The target was a putative pterin-4-alpha-carbinolamine dehydratase from Glutamicibacter. Its binding site comprised one face of a helix and two neighboring loops, one from near each end of the chain.

The target's sequence: MTSTGPLPRIESGQVPADLPDWMRDDRGLRAAYRFDSSSTALQFIVQVGLRAEQDNRHPHLDWRITTVELRLAPNQPERLSAPEMQLARHISIEASKLDAQVITGNQ

The starting binder, a nanobody: QLQLVESGGGLVQAGGSMRLSCAASGFGNIVDIGWHRQAPGKQRELVAKIYVGVAIYDDSVKGRFTISRDNTKNTVYLQMNSLKVEDTAVYYCAASVRRGGEWVKYWGQGTQVTVSS

Folding the sequences together gives this model.
Amino acid sequence: MTSTGPLPRIESGQVPADLPDWMRDDRGLRAAYRFDSSSTALQFIVQVGLRAEQDNRHPHLDWRITTVELRLAPNQPERLSAPEMQLARHISIEASKLDAQVITGNQ
Amino acid sequence: QLQLVESGGGLVQAGGSMRLSCAASGFGNIVDIGWHRQAPGKQRELVAKIYVGVAIYDDSVKGRFTISRDNTKNTVYLQMNSLKVEDTAVYYCAASVRRGGEWVKYWGQGTQVTVSS
């Protein structure tokens, strides 16, 4: 999927309409998930890694036992691109397949 | 006030079909809604759900089960075809809503599905 028009800016702290897991901030898109076990978290990480290799776009990933936090930095300052949004959506679908608990607030 | 009510369970022979319904009342903005099941002696597992308009299925039911939603009745359905004995479980409706930046998950009471050989 490609966009031929300019991508909209997303204000810091906003939840994009089609990405309810993700929060926009000054460093890009952030999401965090809690899984039933560290084994399930590992399964998620593997699927994210495989998709990242396919897309040649690699999120920051912080794994802490059953919790995985992800960050997608925009290619351009203050702009999210279609590939970043597409990857974020695929990550959300993988988390949902594994029945992750979405962590939306700070700890 | 917020309720999920399952119906449609029962006894069916292997190879048969069954349709489950889950009526959701009192909910505002549902992020996902669908079905989990728990077989005797096993942990509860995801069966199918609709996440932001996308149908998601566990691999064990893909091609046999179809999830759908009727927004006019705020009801989600699970059509189960080609049923196997291993599909025997209590099926729970579950829905997630986003409230003030938090995800809150709600569960129904469950409906028994028994598949006999």

All structures and changes in binding described here came from computational prediction, and none was observed in an experiment. Residues are numbered sequentially along each chain, not by an antibody scheme.

On the target, the helix presented Ser92, Ile93, Ser96 and Lys97, the early loop carried Pro20 and Asp21, and the late loop carried Asp99, Val102 and Thr104. The nanobody met them mainly with its three complementarity-determining regions (CDRs): CDR1 touched the early loop, CDR2 lay against the helix and reached both loops, and CDR3 bridged the loops. Each design was made from, and compared with, the best so far, called the template.

The first mutation was G101N in CDR3, where the binder's Gly101 made a backbone hydrogen bond to target Thr104. In a word, the prediction was better. Asn101 kept that bond and added no steady contact, while binder Arg98 stopped touching target Val15. The contacts did not explain the gain, although replacing a flexible glycine may have steadied the loop. This design became the template.

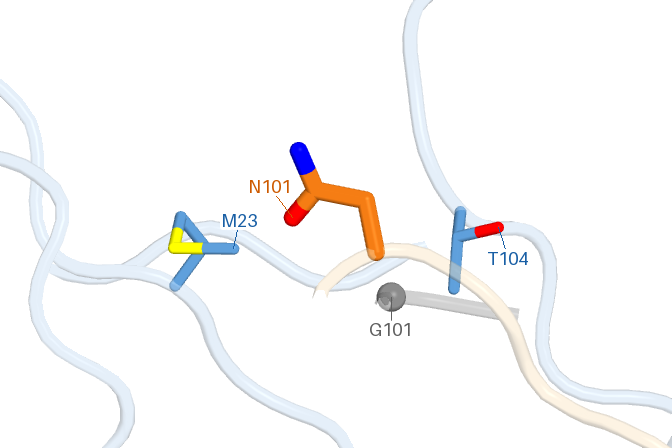
G101N is shown near target Met23 and Thr104, with the old side chain in gray, the new one in orange and target residues in blue. Dashes in these pictures mark polar contacts in a single prediction; the text counts only contacts that most of the models share.

G28S replaced a CDR1 glycine that had no lasting contact with the target. Judged against the template, it conferred essentially no change in predicted binding. Ser28 also stayed clear of the target, which probably explained the indifference, though binder Arg98 regained its contact with target Val15. The mutation was not carried forward.

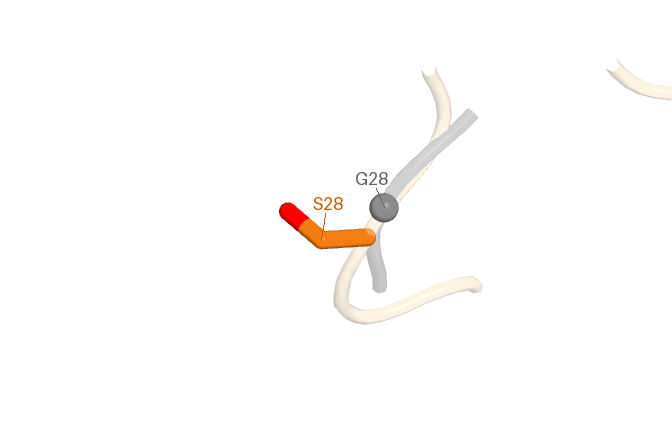
G28S is shown with no target residue close enough to be drawn.

K49L and I56Y were made together in CDR2. Binder Lys49 had formed a salt bridge with target Asp99 and both packed against and hydrogen-bonded to Ser96, while binder Ile56 had rested on target Ser96 and Lys97. With these mutations, the binder's predicted affinity fell sharply. The nanobody shifted on the target: its Leu49 only grazed Ile93 and Ser96, its Tyr56 lay against Ile93, and its His36 lost a hydrogen bond to Asp99. Leucine offers neither a charge nor a side-chain hydrogen bond, a plausible cause, but the bulkier tyrosine could also have contributed. Both were discarded.

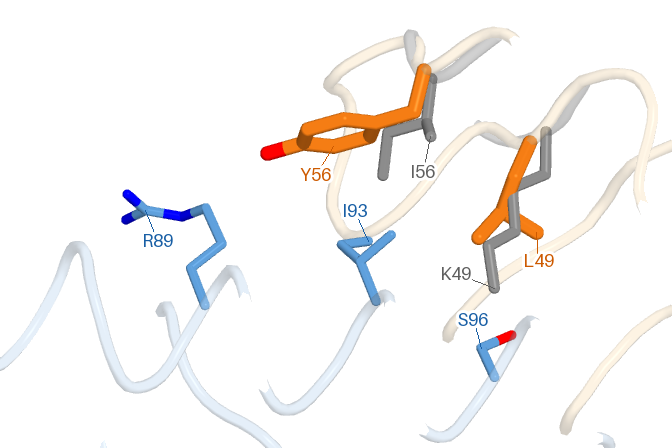
K49L and I56Y are shown with target Arg89, Ile93 and Ser96, the old binder laid onto the new pose.

K105H changed a CDR3 lysine that also formed a salt bridge with target Asp99. In the model, it appeared detrimental to binding. His105 lost the bridge and merely brushed target Gln101. Histidine is shorter than lysine and mostly uncharged at neutral pH, so it was probably a poorer partner for the carboxylate. The template kept Lys105.

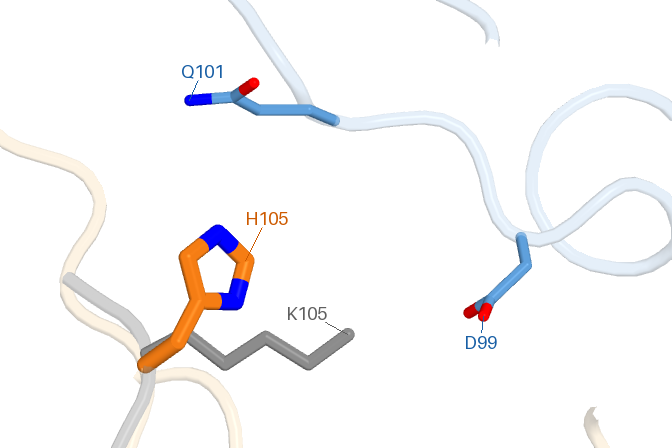
K105H is shown with target Asp99 and Gln101.

Y51V altered CDR2, where the binder's Tyr51 lay against target Pro20, Ser92, Ile93 and Ser96 and hydrogen-bonded to Asp21. Modeling suggested that, upon this mutation, the binder lost much of its affinity. The nanobody could no longer be placed reliably, so there were no new contacts to read. Tyrosine had spanned the gap between the helix and the early loop, and valine was presumably too short to do so. The template stood.

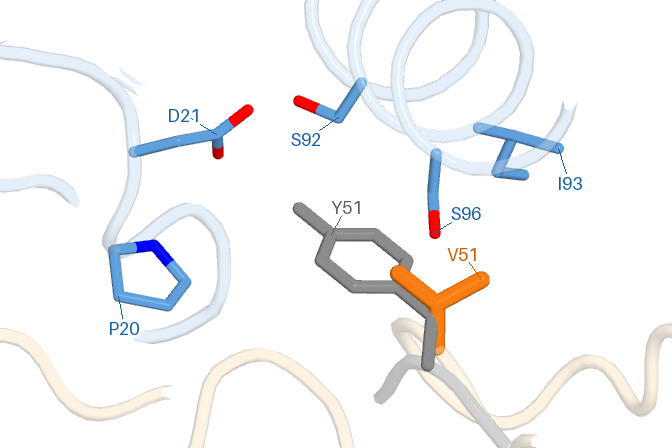
Y51V is shown with target Pro20, Asp21, Ser92, Ile93 and Ser96.

Y51L put leucine in place of the same tyrosine, between the target's helix and its Pro20 and Asp21. Summed up briefly, the prediction was far worse. Leu51 made only glancing contact with target Arg89, Ser92 and Ser96, and binder Lys49 lost its hydrogen bond to the Ser96 backbone. Hydrophobicity alone seemed insufficient without the flat ring and its hydroxyl, and Tyr51 stayed.

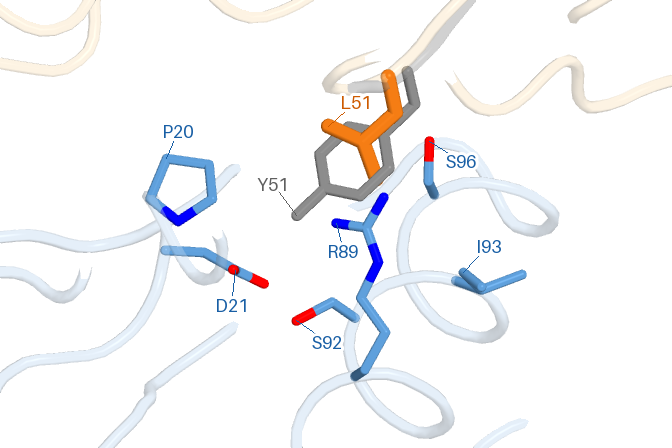
Y51L is shown with target Pro20, Asp21, Arg89, Ser92, Ile93 and Ser96.

V52R changed the next CDR2 residue, a valine that sat against target Pro20. Relative to the template, it conferred greatly diminished binding in the model. Arg52 still touched Pro20 and added a hydrogen bond to the backbone of target Ala17, while binder Leu46 came away from target Asp99. These contacts did not account for so large a loss, though a long, charged side chain may have been costly to fit where valine had been. The mutation was dropped.

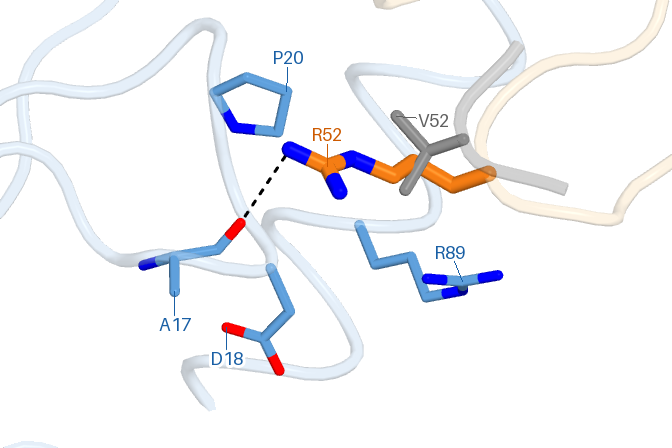
V52R is shown with target Ala17, Asp18, Pro20 and Arg89.

R98N and W103F came together in CDR3. In the template, binder Arg98 hydrogen-bonded to the backbone of target Pro20 and touched Met23, and binder Trp103 covered target Pro20, Asp21 and Val102. Through this pair of mutations, the computed affinity fell. Asn98 bonded to target Thr104 instead, while Phe103 kept the tryptophan's partners, reached Thr104 and paired its backbone with that of Val102. Binder Gly100 and Asn101 also gained backbone bonds to Thr104. Weakening the hold on the early loop may have outweighed these gains, but the effects of the two mutations could not be separated. Neither was kept.

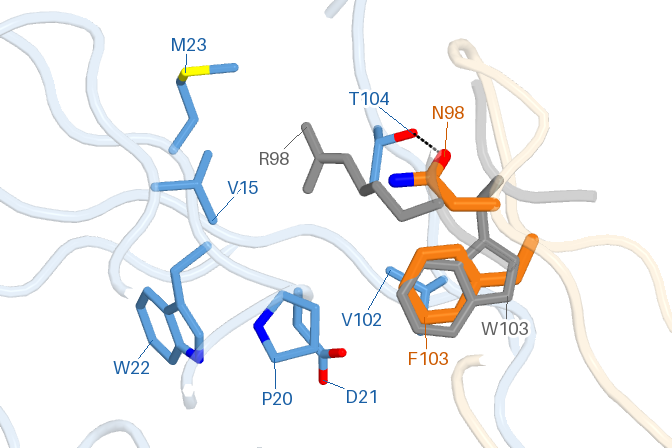
R98N and W103F are shown with target residues including Pro20, Asp21, Met23, Val102 and Thr104.

Y51E returned to the binder tyrosine that packed against the target's helix and Pro20 and bonded to Asp21. It appeared severely detrimental to predicted binding. No trustworthy arrangement of the complex emerged. Like valine and leucine, glutamate lacked the ring, and its negative charge may also have been repelled by target Asp21. The template was unchanged.

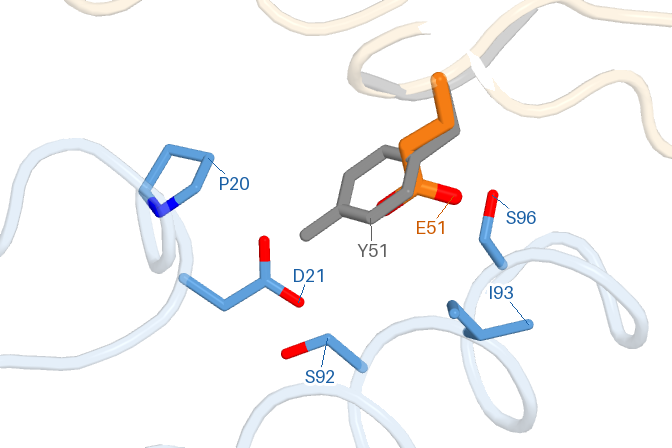
Y51E is shown laid onto the earlier design's pose, with target Pro20, Asp21, Ser92, Ile93 and Ser96.

W103H and K105R replaced the binder's tryptophan over target Pro20, Asp21 and Val102 and its CDR3 lysine paired with target Asp99. Modeling suggested that the binder gained affinity. His103 preserved the packing and added a hydrogen bond to the Pro20 backbone, and Arg105 maintained the salt bridge, although binder Asn101 lost its backbone bond to target Thr104. A compact ring able to donate a hydrogen bond may have suited this spot, and arginine may have engaged the carboxylate well, but neither could be credited alone. Both entered the template, joining G101N.

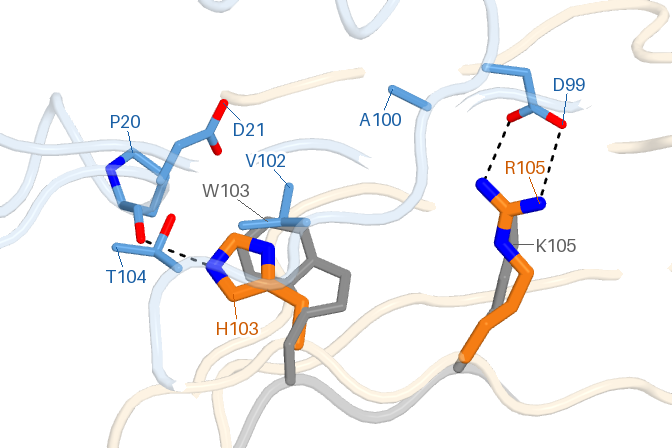
W103H and K105R are shown with target Pro20, Asp21, Asp99, Ala100, Val102 and Thr104.

R98Y was made in this new template, where binder Arg98 leaned on target Val15 and Pro20. In short, the predicted result was far worse. Tyr98 itself looked well connected, touching target Pro20 and Thr104 and hydrogen-bonding to Asp21 and the Pro20 backbone. However, binder His103 lost its hold on both Pro20 and Asp21. The tyrosine probably competed with the histidine for the same patch, a reminder to inspect a mutation's neighbors as well as the new residue. It was set aside.

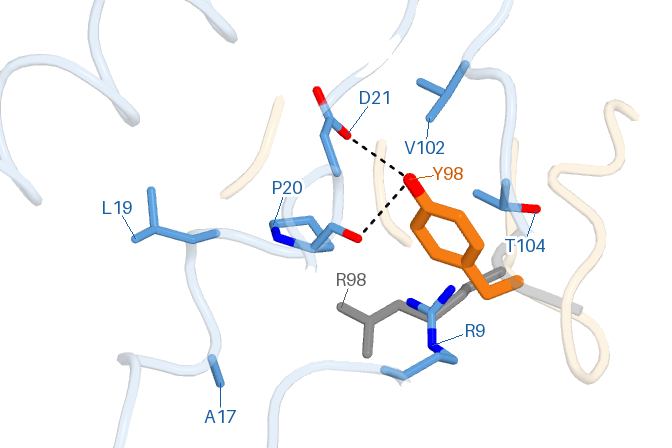
R98Y is shown with target residues including Pro20, Asp21, Val102 and Thr104.

R98K exchanged that same arginine, lying against target Val15 and Pro20, for lysine. Judged against the template, it conferred improved predicted binding. Lys98 hydrogen-bonded to the Pro20 backbone, and binder Asn101 gave up a contact with target Gly105. Tyrosine had also bonded to that backbone, so the bond alone was an unlikely explanation. More plausibly, the slender lysine supplied it without displacing binder His103. This design became the template.

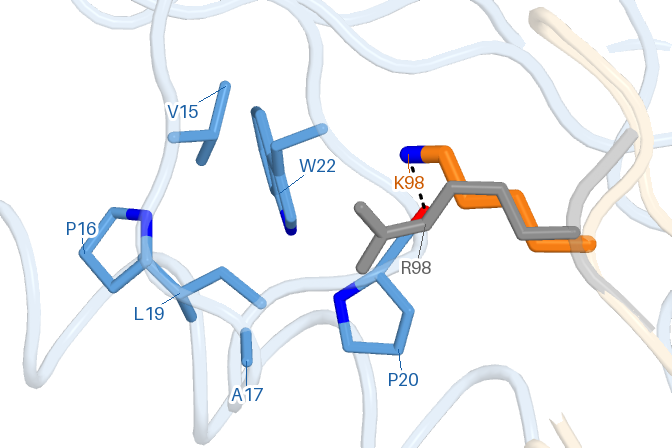
R98K is shown with target Val15, Pro16, Ala17, Leu19, Pro20 and Trp22.

V31L lengthened the CDR1 residue that rested on target Pro20. With the binder so modified, its expected affinity fell. Leu31 still touched Pro20, but CDR3 loosened: binder Asn101 traded target Thr104 for Gly105, binder Glu102 left target Ile103, and binder His103 lost a backbone pairing with target Val102. The extra bulk may have nudged CDR3 off the late loop. Val31 was retained.

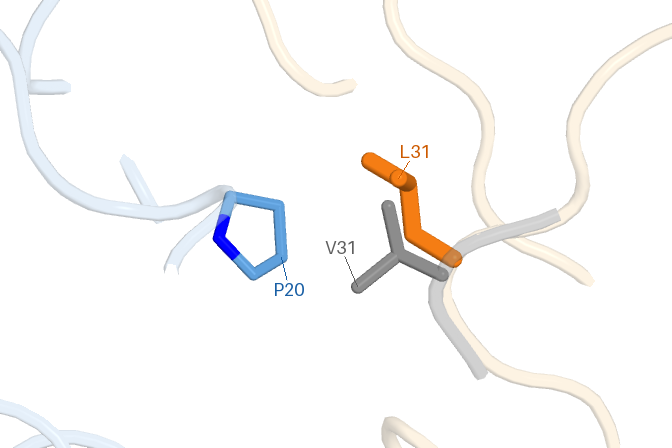
V31L is shown with target Pro20.

H103N replaced the binder histidine that packed against target Pro20, Asp21 and Val102 and hydrogen-bonded to the backbones of Pro20 and Val102. The mutation appeared highly detrimental to modeled binding. Asn103 kept only the packing against Val102, and the binder's Val52, Asn101 and Glu102 lost contact with target Asp18, Thr104 and Ile103, respectively. Asparagine can mimic some of histidine's hydrogen bonding, but bridging the two loops seemed to require a ring. The template kept His103.

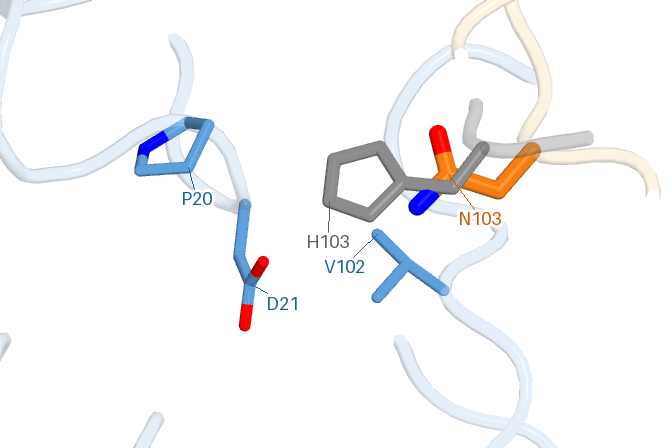
H103N is shown with target Pro20, Asp21 and Val102.

H103K placed lysine at the same position, where histidine had linked target Pro20 and Asp21 to Val102. Modeling suggested that the binder lost a great deal of affinity. Lys103 likewise touched only Val102, and binder Asn101 and Glu102 again lost their packing on the late loop. A new backbone bond from binder Val52 to target Arg89 did not compensate. A flexible chain apparently could not stand in for a ring either, and the mutation was dropped.

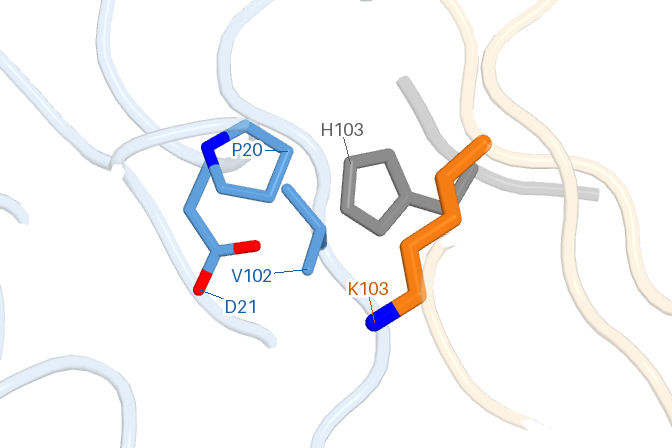
H103K is shown with target Pro20, Asp21 and Val102.

Y51I and N101M changed CDR2 and CDR3 together. Binder Tyr51 had bonded to target Asp21 and lain along Ser92, Ile93 and Ser96, while binder Asn101 had touched target Met23 and Thr104. Put simply, the prediction was far worse. The model found no dependable placement for the nanobody. The earlier substitutions made loss of the tyrosine the likelier cause, but the methionine's effect remained unknown. Neither was adopted.

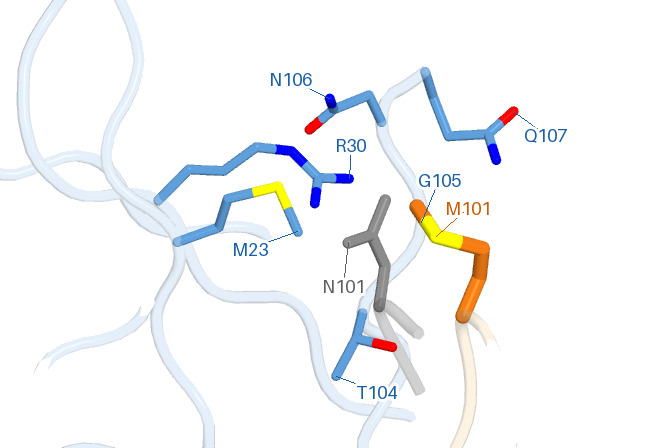
N101M is shown with target Met23, Arg30, Thr104, Gly105, Asn106 and Gln107.

The best design overall therefore carried R98K, G101N, W103H and K105R, all in CDR3. It was predicted to bind far better than the starting nanobody, and its interface was modeled with confidence.

Its sequence: QLQLVESGGGLVQAGGSMRLSCAASGFGNIVDIGWHRQAPGKQRELVAKIYVGVAIYDDSVKGRFTISRDNTKNTVYLQMNSLKVEDTAVYYCAASVKRGNEHVRYWGQGTQVTVSS

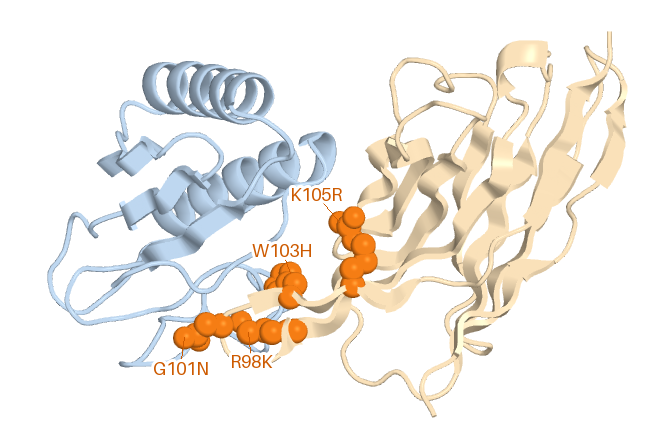
The whole final complex is shown with the target in pale blue, the binder in pale orange and the side chains that differ from the start as orange spheres.

Taken together, the predictions favored a binder that tied the target's helix to both loops. They favored tyrosine at binder position 51, lying on the helix and bonding to target Asp21, and disfavored aliphatic or acidic replacements. Around target Asp99 they favored long, positively charged side chains, the binder's Lys49 and a lysine or arginine at 105, supported by its framework His36 and Leu46. At binder position 103 they favored a ring spanning target Pro20 and Val102, with histidine in the best design and asparagine or lysine faring badly. Beside it, lysine was preferred at binder position 98, and asparagine over glycine at 101. Finally, the predictions argued against crowding target Pro20: the binder's compact valines at 31 and 52 did better than the larger residues tried, and new hydrogen bonds at 98 were a poor trade when the histidine lost its place.